Designing a minibinder for an RNase H-like domain protein

The surface this binder covers combines a largely hydrophobic helix face with a neighboring beta strand. It belongs to a reverse transcriptase/retrotransposon-derived RNase H-like domain-containing protein from Austropuccinia psidii MF-1. All structures and binding effects here are computed estimates that only experiments could confirm.

Target sequence, possibly a single domain: MTEERVKAYEELEDSLTNAPFLLIPDSKVPFKLYIDACGEGLGAELHQTQIINDKSVEGPICFISRQIKPTEARYGESQVEFLCLVWSLEKLHYYLDGTVFDLITN

Starting 89-residue binder: EEEEEEELSELELLSEMIIYYGDEVYPGKLYRRKDGEYFIEVDLDVPKEVTADIAKSLGVNKILKDPKTGRRVLYDYEKEEEIEIVEEQ

Folding the sequences together gives this model.
């Protein structure tokens, strides 16, 4: 087996094993909440930046999403962003209740 | 007007956050009043126009704080330029 084939195999294996893995939450580290909403859906990502092997690594804890309900379709752009924030806080209360987190929009 | 002062004292703290806006970060607190209206308190030493922009970007009705005095100053972003002033007792 040539070294190029072994390296290509290892790169493929790394890509499959390095598909987005979720970090294990560290309650001593602040959470980062990324929200993004549009007229079709709500989305949020909960992240942390942790020290792993002496390196600073930002990664996801979880992802949540849902479709906009028909009763919500009339909201303006800012109203749907706020809906996303409130919905995210409700869905992620296990992590976010009683903490100060970073809110990142856009 | 005196009801506005009482209404602020009836706010439920829902969450504390660090709001990223432009190249700056601002501590913020999200409150809900019993009638379902939401308020965000941001500790800003900035013009009220920037405060209004933050409220609009977050989709909340009102935002507040004068960092020099510690007083809460309401901005109603739906009205854009009307500020309800609430004095702490």
């Amino acid at each position: 087996m040539t070294e190029e084939r072994v390296k290509a195999y290892e790169e493929l294996e790394d890509s499959l094993t390095n598909a987005p893995f979720l970090l294990i939450p560290d309650s001593k580290v602040p959470f980062k909440l990324y929200i993004d909403a549009c007229g079709e859906g709500l989305g949020a990502e909960l992240h942390q930046t942790q020290i792993i092997n002496d390196k600073s690594v930002e990664g996801p804890i979880c992802f949540i999403s849902r479709q906009i309900k028909p009763t919500e379709a009339r909201y303006g752009e800012s109203q749907v962003e706020f809906l996303c924030l409130v919905w995210s806080l409700e869905k992620l209360h296990y992590y976010l209740d009683g903490t100060v987190f970073d809110l990142i929009t856009n | 007007e005196e009801e506005e002062e009482e209404e602020l004292s009836e706010l439920e703290l829902l969450s504390e956050m660090i709001i990223y806006y432009g190249d700056e970060v601002y501590p913020g607190k999200l409150y809900r009043r019993k009638d379902g209206e939401y308020f965000i308190e941001v500790d800003l030493d900035v013009p009220k126009e920037v405060t209004a922009d933050i409220a609009k970007s977050l989709g909340v009705n009102k935002i507040l704080k004068d960092p020099k005095t510690g007083r809460r100053v309401l901005y109603d972003y739906e009205k854009e330029e009307e500020i309800e002033i609430v004095e702490e007792q």

Each design is built from the parent, meaning the best design so far. Residues belong to the binder unless labelled as the target's.

Q: Leu30 rests against target Phe82, while Glu78, Glu82 and Ile83 make no steady contact. Does Leu30Ile + Glu78Leu + Glu82Gln + Ile83Val strengthen, weaken or preserve binding?

A: It strengthens binding, by this estimate, and becomes the parent. The binder shifts: Ile30 meets target Leu85 and Leu89, and loop residue Leu78 meets target Tyr75, Phe82 and Leu83. Ile40, Leu58 and Asp76 also reach target Phe82. Replacing a charge beside a hydrophobic patch probably helps, though no substitution can be credited alone.

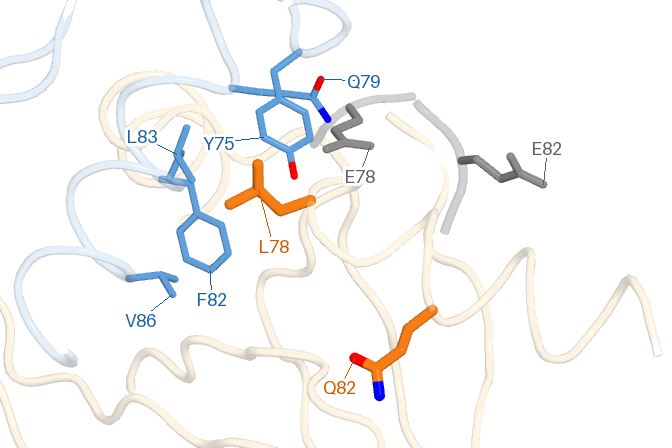
Glu78Leu and Glu82Gln near target Tyr75, Phe82 and Leu83, with the old binder overlaid on the new pose (old side chains gray, new orange, target blue). Only one of the repeated predictions is pictured each time, with dashes for its possible hydrogen bonds; the description keeps to bonds found in a majority of the models.

Q: Met17 touches target Phe101 and Leu103, Tyr20 hydrogen-bonds to target Asp102, Ser57 grazes the surface, and Asp76 contacts target Phe82. Would Met17Glu + Tyr20Thr + Ser57Glu + Asp76Gly outcompete the parent?

A: No, it is predicted to lose badly. No reliable binding arrangement emerges. Burying a charge at 17 is one possible cause.

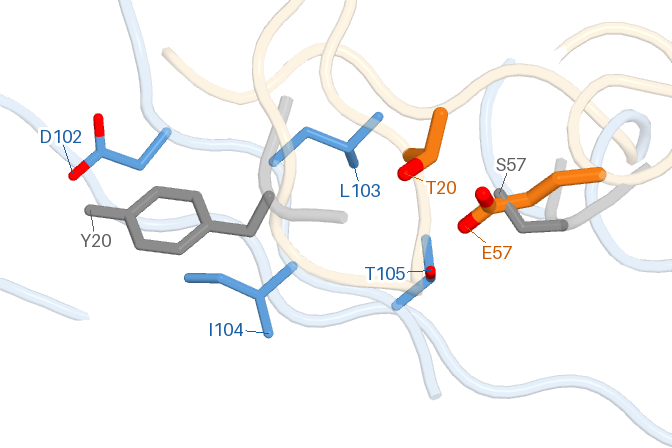
Tyr20Thr and Ser57Glu overlaid on the parent's pose, beside target Asp102 through Thr105.

Q: Met17 lies against target Phe101 and Leu103. Does Met17Gln alone outperform the parent at binding?

A: No, it is predicted to underperform severely, and cannot be placed with confidence. Glutamine is similar in size but polar, suggesting that this spot needs a hydrophobic side chain.

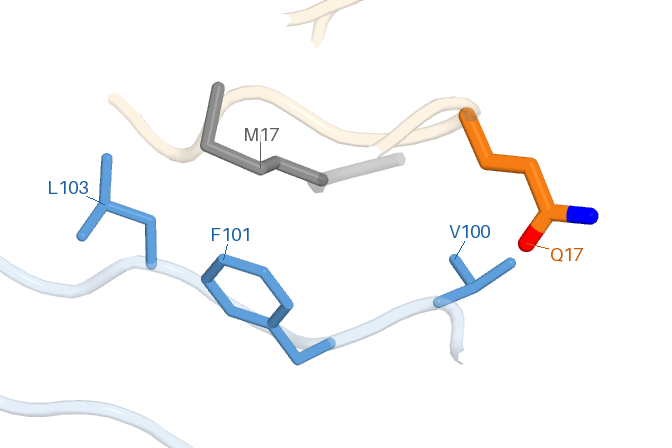
Met17Gln overlaid on the parent's pose, with target Phe101 and Leu103.

Q: Leu58, in the first helix, shares a backbone hydrogen bond with target Phe82. Could Leu58Val cost the binder some grip?

A: Yes, the modelled grip loosens sharply, leaving the pose uncertain. Valine branches close to the backbone and suits helices less well, which may disturb that bond.

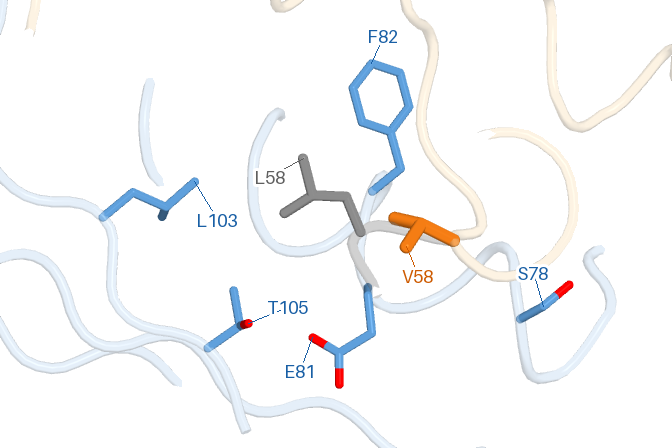
Leu58Val overlaid on the parent's pose, near target Glu81, Phe82 and Leu103.

Q: Glu16 touches target Val100 and Phe101, Tyr38 contacts target Phe82, Val86 and Glu90, Ile40 meets target Phe82, and Tyr77 brushes target Gln79. Following Glu16Asp + Tyr38Leu + Ile40Val + Tyr77Lys, how does binding compare?

A: It is computed to be far worse than the parent's, with no dependable pose. Shortening several contacting side chains together may leave gaps.

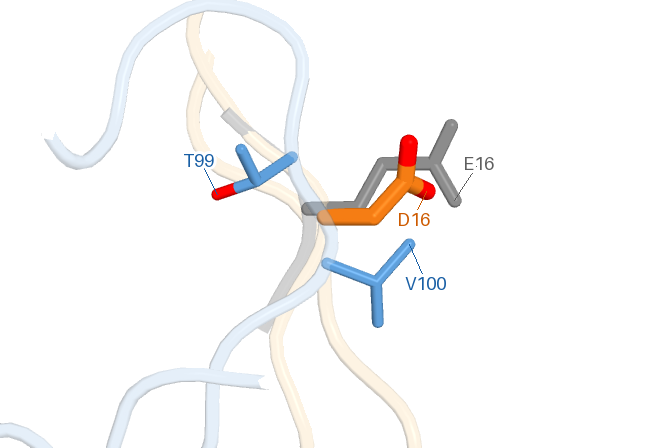
Glu16Asp beside target Thr99 and Val100.

Q: Leu78 nestles among target Tyr75, Phe82 and Leu83. Does Leu78Arg strengthen, weaken or preserve binding?

A: It weakens binding greatly, by this estimate, and no convincing complex emerges. This hydrophobic patch probably suits leucine better than either arginine or the original glutamate.

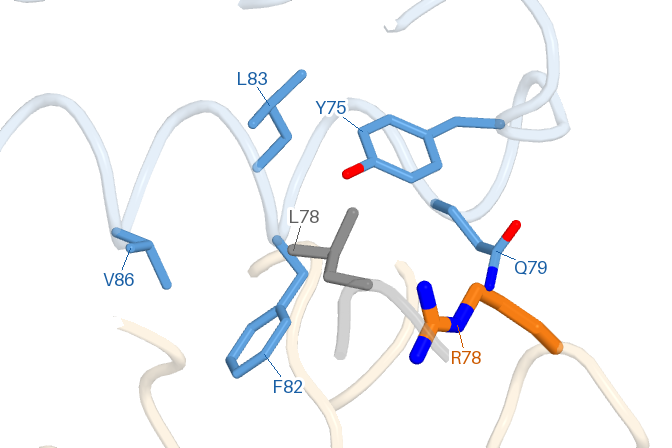
Leu78Arg overlaid on the parent's pose, with target Tyr75, Phe82 and Leu83.

Q: Leu14, in the second strand, has no steady target contact. Would Leu14Val outcompete the parent?

A: Yes, it is predicted to win by a wide margin, and it becomes the parent. Val14 gains a backbone hydrogen bond with target Gly98, while Asp76 leaves target Phe82. Valine favors strand geometry, which may extend the pairing between the two proteins.

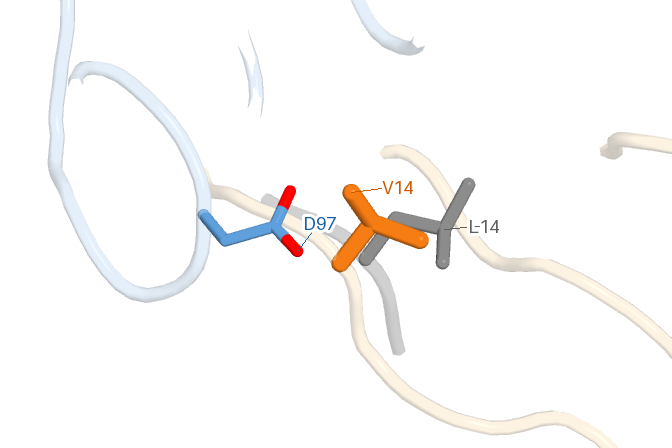
Leu14Val near target Asp97.

Q: Val25, in the third strand, makes no lasting contact with the target. Does Val25Thr outperform the parent?

A: No, it is expected to underperform badly. Thr25 stays off the interface, yet Leu78 loses contacts with target Tyr75, Phe82 and Val86. Nothing local explains this, so the effect may run through the binder's fold.

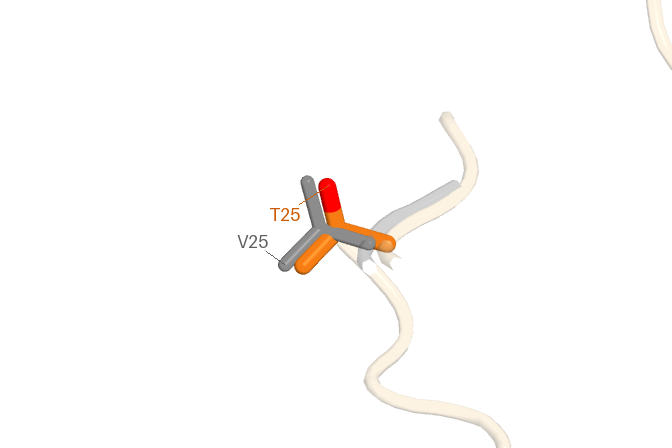
Val25Thr, with no target residue close enough to draw.

Q: Loop residue Val60 leans on target Phe82. Could Val60Trp cost some grip?

A: Yes, the predicted grip loosens greatly. Tryptophan additionally reaches target Leu85 and Leu103, but hydrogen bonds from Tyr38 to target Glu90 and from Leu78 to target Tyr75 disappear. Its bulk may push other parts of the interface apart.

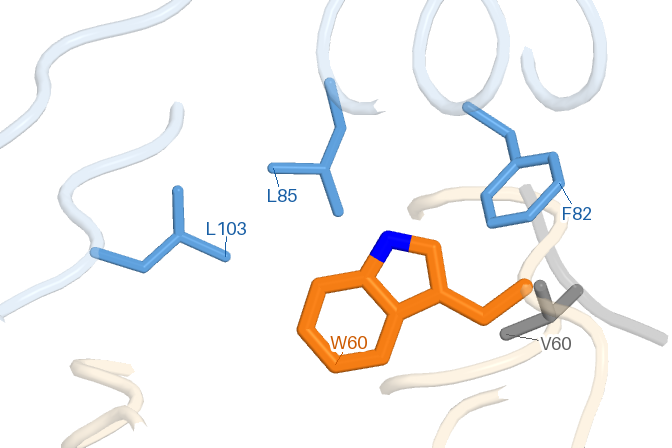
Val60Trp with target Phe82, Leu85 and Leu103.

Q: Met17 touches target Phe101, Ile18 lies over target Val100 and Asp102, and Glu81 and Glu84 lack steady contacts. Following Met17Val + Ile18Val + Glu81Val + Glu84Leu, how does binding compare?

A: It is modelled as far worse than the parent's. The strands stay paired and some contacts appear, but position 18 loses target Val100 and Tyr38 loses its bond to target Glu90. Smaller strand side chains may alter the fit, though the cause is not isolated.

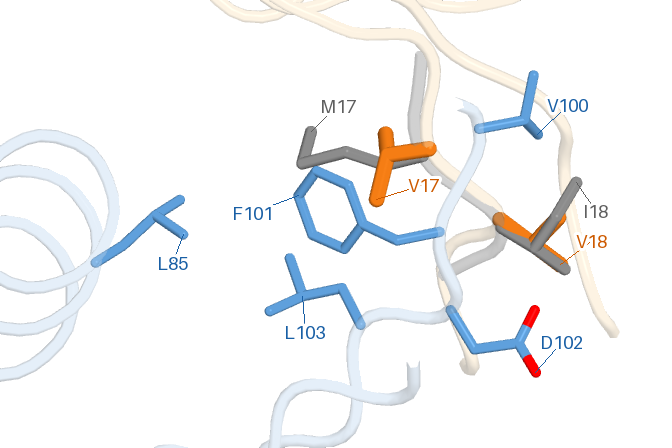
Met17Val and Ile18Val beside target Val100 through Leu103.

Q: Tyr38, in the fourth strand, touches target Val86 and hydrogen-bonds to target Glu90. Does Tyr38Phe strengthen, weaken or preserve binding?

A: It weakens binding severely, by this estimate, leaving the pose unresolved. Only the hydroxyl is removed, which suggests that its hydrogen bond matters.

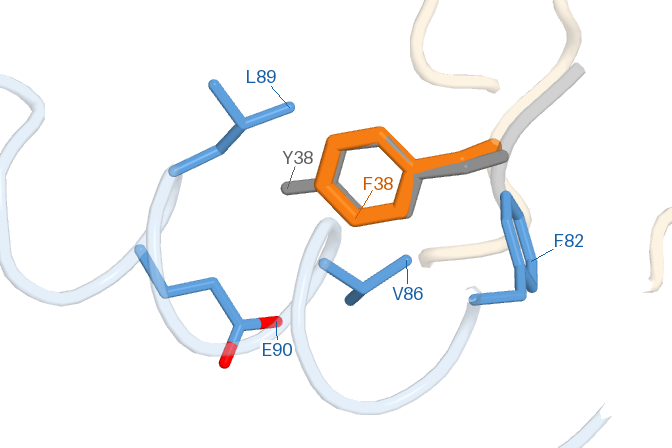
Tyr38Phe with target Val86, Leu89 and Glu90.

Q: Leu58 bonds through its backbone to target Phe82. Would Leu58Glu outcompete the parent?

A: No, it is expected to lose heavily. The binder shifts, Glu58 finds no steady partner, and Tyr38, Ile40 and Leu78 lose contacts. Since valine also fares poorly, leucine's shape and hydrophobicity probably both count.

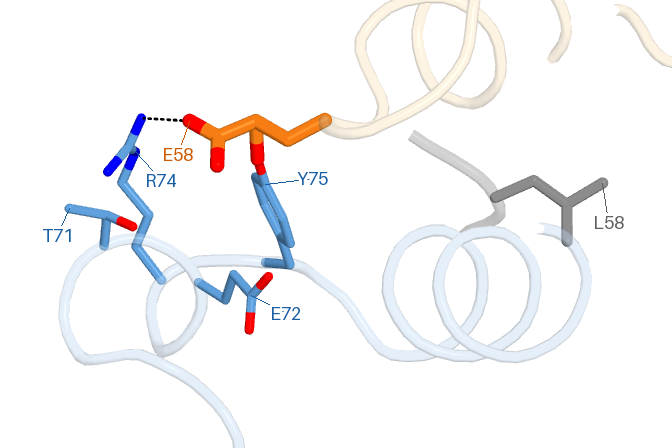
Leu58Glu near target Arg74 and Tyr75, with the old binder overlaid on the new pose.

Q: Ile40, in the fourth strand, presses against target Phe82. Does Ile40Val alone outperform the parent?

A: No, it is predicted to underperform. With one carbon fewer, valine only skims that ring, so isoleucine's reach appears useful.

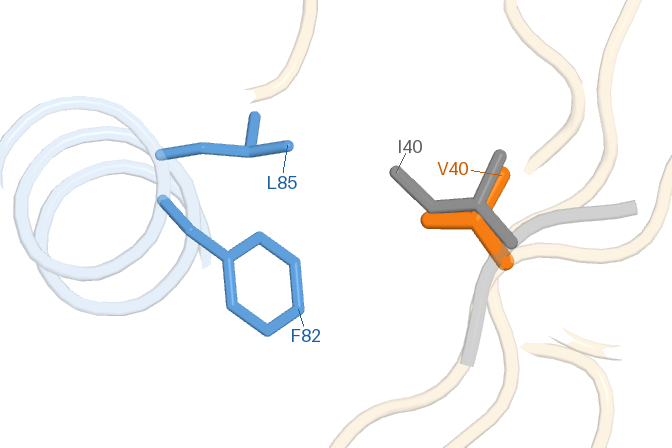
Ile40Val with target Phe82 and Leu85.

Q: Ser57, in the first helix, just brushes target Glu81. Could Ser57Phe cost some grip?

A: Yes, the computed grip loosens drastically, with no trustworthy pose. There may be too little room for an aromatic ring.

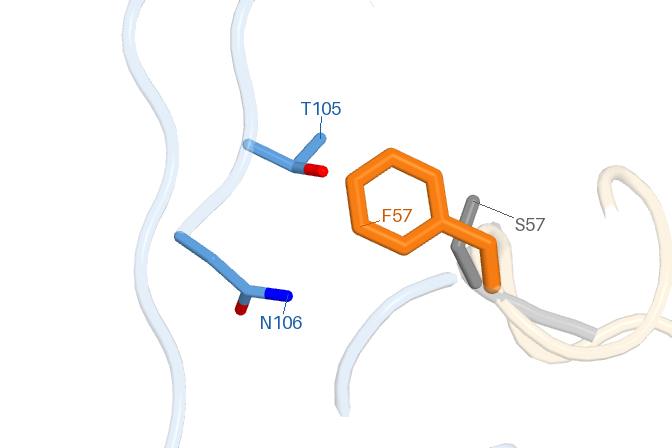
Ser57Phe near target Thr105 and Asn106.

Q: Loop residue Gly59 lightly touches target Ser78, Gln79 and Phe82. Following Gly59Asn, how does binding compare?

A: It is predicted to be much worse than the parent's. Asparagine settles against target Ser78 and Gln79, but Leu58 and Tyr38 lose their hydrogen bonds to the target. Glycine may permit a closer approach or a tighter turn.

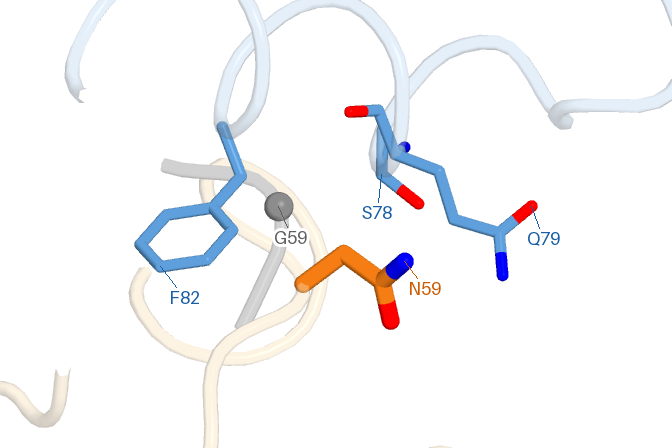
Gly59Asn with target Ser78, Gln79 and Phe82.

Q: Ser15 hydrogen-bonds to the backbone of target Leu96 and touches target Phe101. Does Ser15Thr strengthen, weaken or preserve binding?

A: It weakens binding greatly, by this estimate, and the binder's placement becomes uncertain. Threonine keeps the hydroxyl, so its extra methyl may crowd the site.

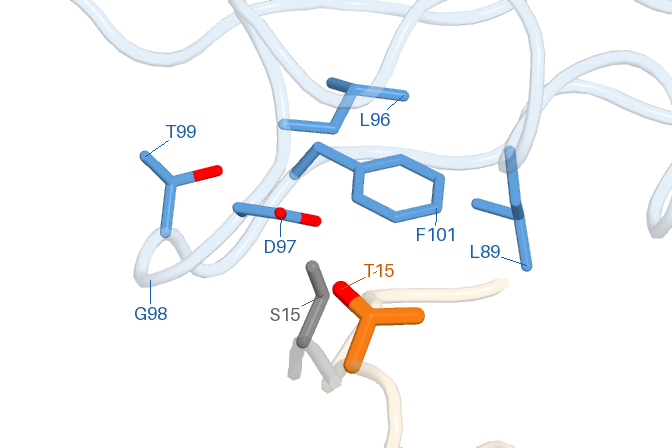
Ser15Thr near target Leu96, Gly98 and Phe101.

Q: Glu16 pairs its backbone with target Thr99 and Phe101 and rests on target Val100. Would Glu16Ile outcompete the parent?

A: Yes, the prediction is that it would, and it becomes the parent. Those contacts persist, while Met17 gains target Leu103 and Ile18 settles against target Phe101. Isoleucine probably steadies the strand and offers target Val100 a more hydrophobic neighbor.

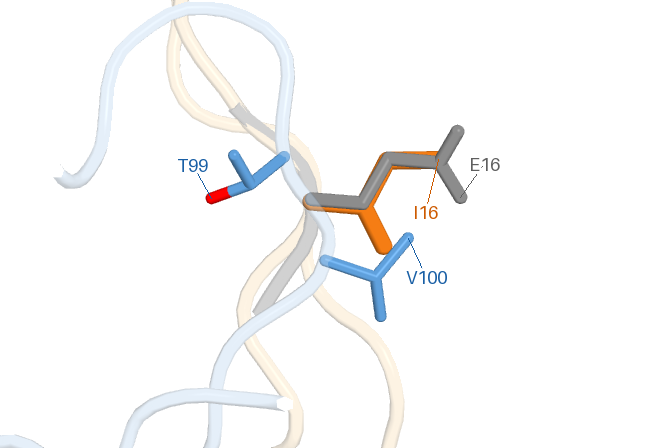
Glu16Ile beside target Thr99 and Val100.

Q: Tyr20 engages target Asp102 through Ile104, Ser57 grazes target Glu81, Leu78 covers target Phe82, Leu83 and Val86, and Glu84 has no steady contact. Does Tyr20Phe + Ser57Glu + Leu78Asn + Glu84Leu outperform the parent?

A: No, it is computed to underperform badly, without a reliable pose. Losing Tyr20's hydroxyl and making position 78 polar are both plausible causes, but the effects cannot be separated.

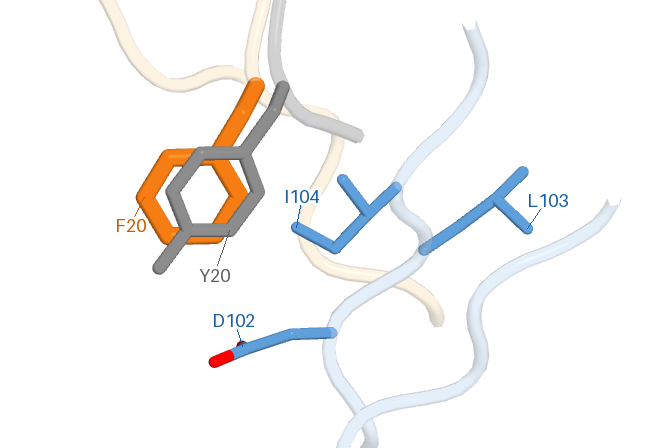
Tyr20Phe with target Asp102, Leu103 and Ile104.

The best design overall carries Leu14Val + Glu16Ile + Leu30Ile + Glu78Leu + Glu82Gln + Ile83Val. It has a confidently modelled interface and is predicted to bind far better than the start.

Final sequence: EEEEEEELSELELVSIMIIYYGDEVYPGKIYRRKDGEYFIEVDLDVPKEVTADIAKSLGVNKILKDPKTGRRVLYDYLKEEQVEIVEEQ

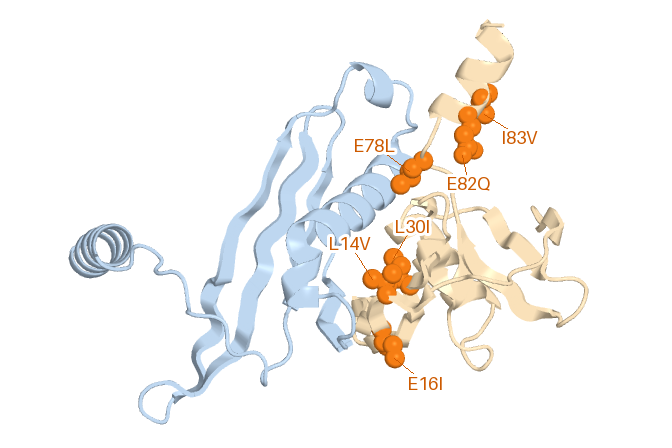
The final complex, with the target pale blue, the binder pale orange and substituted side chains as orange spheres.

The predictions favor a binder that pairs its second strand with the target's backbone from Gly98 to Leu103. That strand does best with strand-forming valine and isoleucine at 14 and 16, a small hydrogen-bonding serine at 15 and hydrophobic methionine at 17. Ile18 and Tyr20 continue the pairing, though neither is tested alone.

Against the target's helix, the predictions favor closely fitted aliphatic side chains: Ile40, Val60 and Leu78 around target Phe82, and Ile30 on target Leu85 and Leu89. They also favor keeping Tyr38's hydroxyl for target Glu90, along with Leu58 and Gly59 where the binder's helix turns into a loop.

They argue against polar or charged replacements at 17, 58 and 78, extra bulk at 15, 57, 59 and 60, and shorter side chains at 40 and 58. Even away from the interface, threonine in place of Val25 carries a large predicted cost.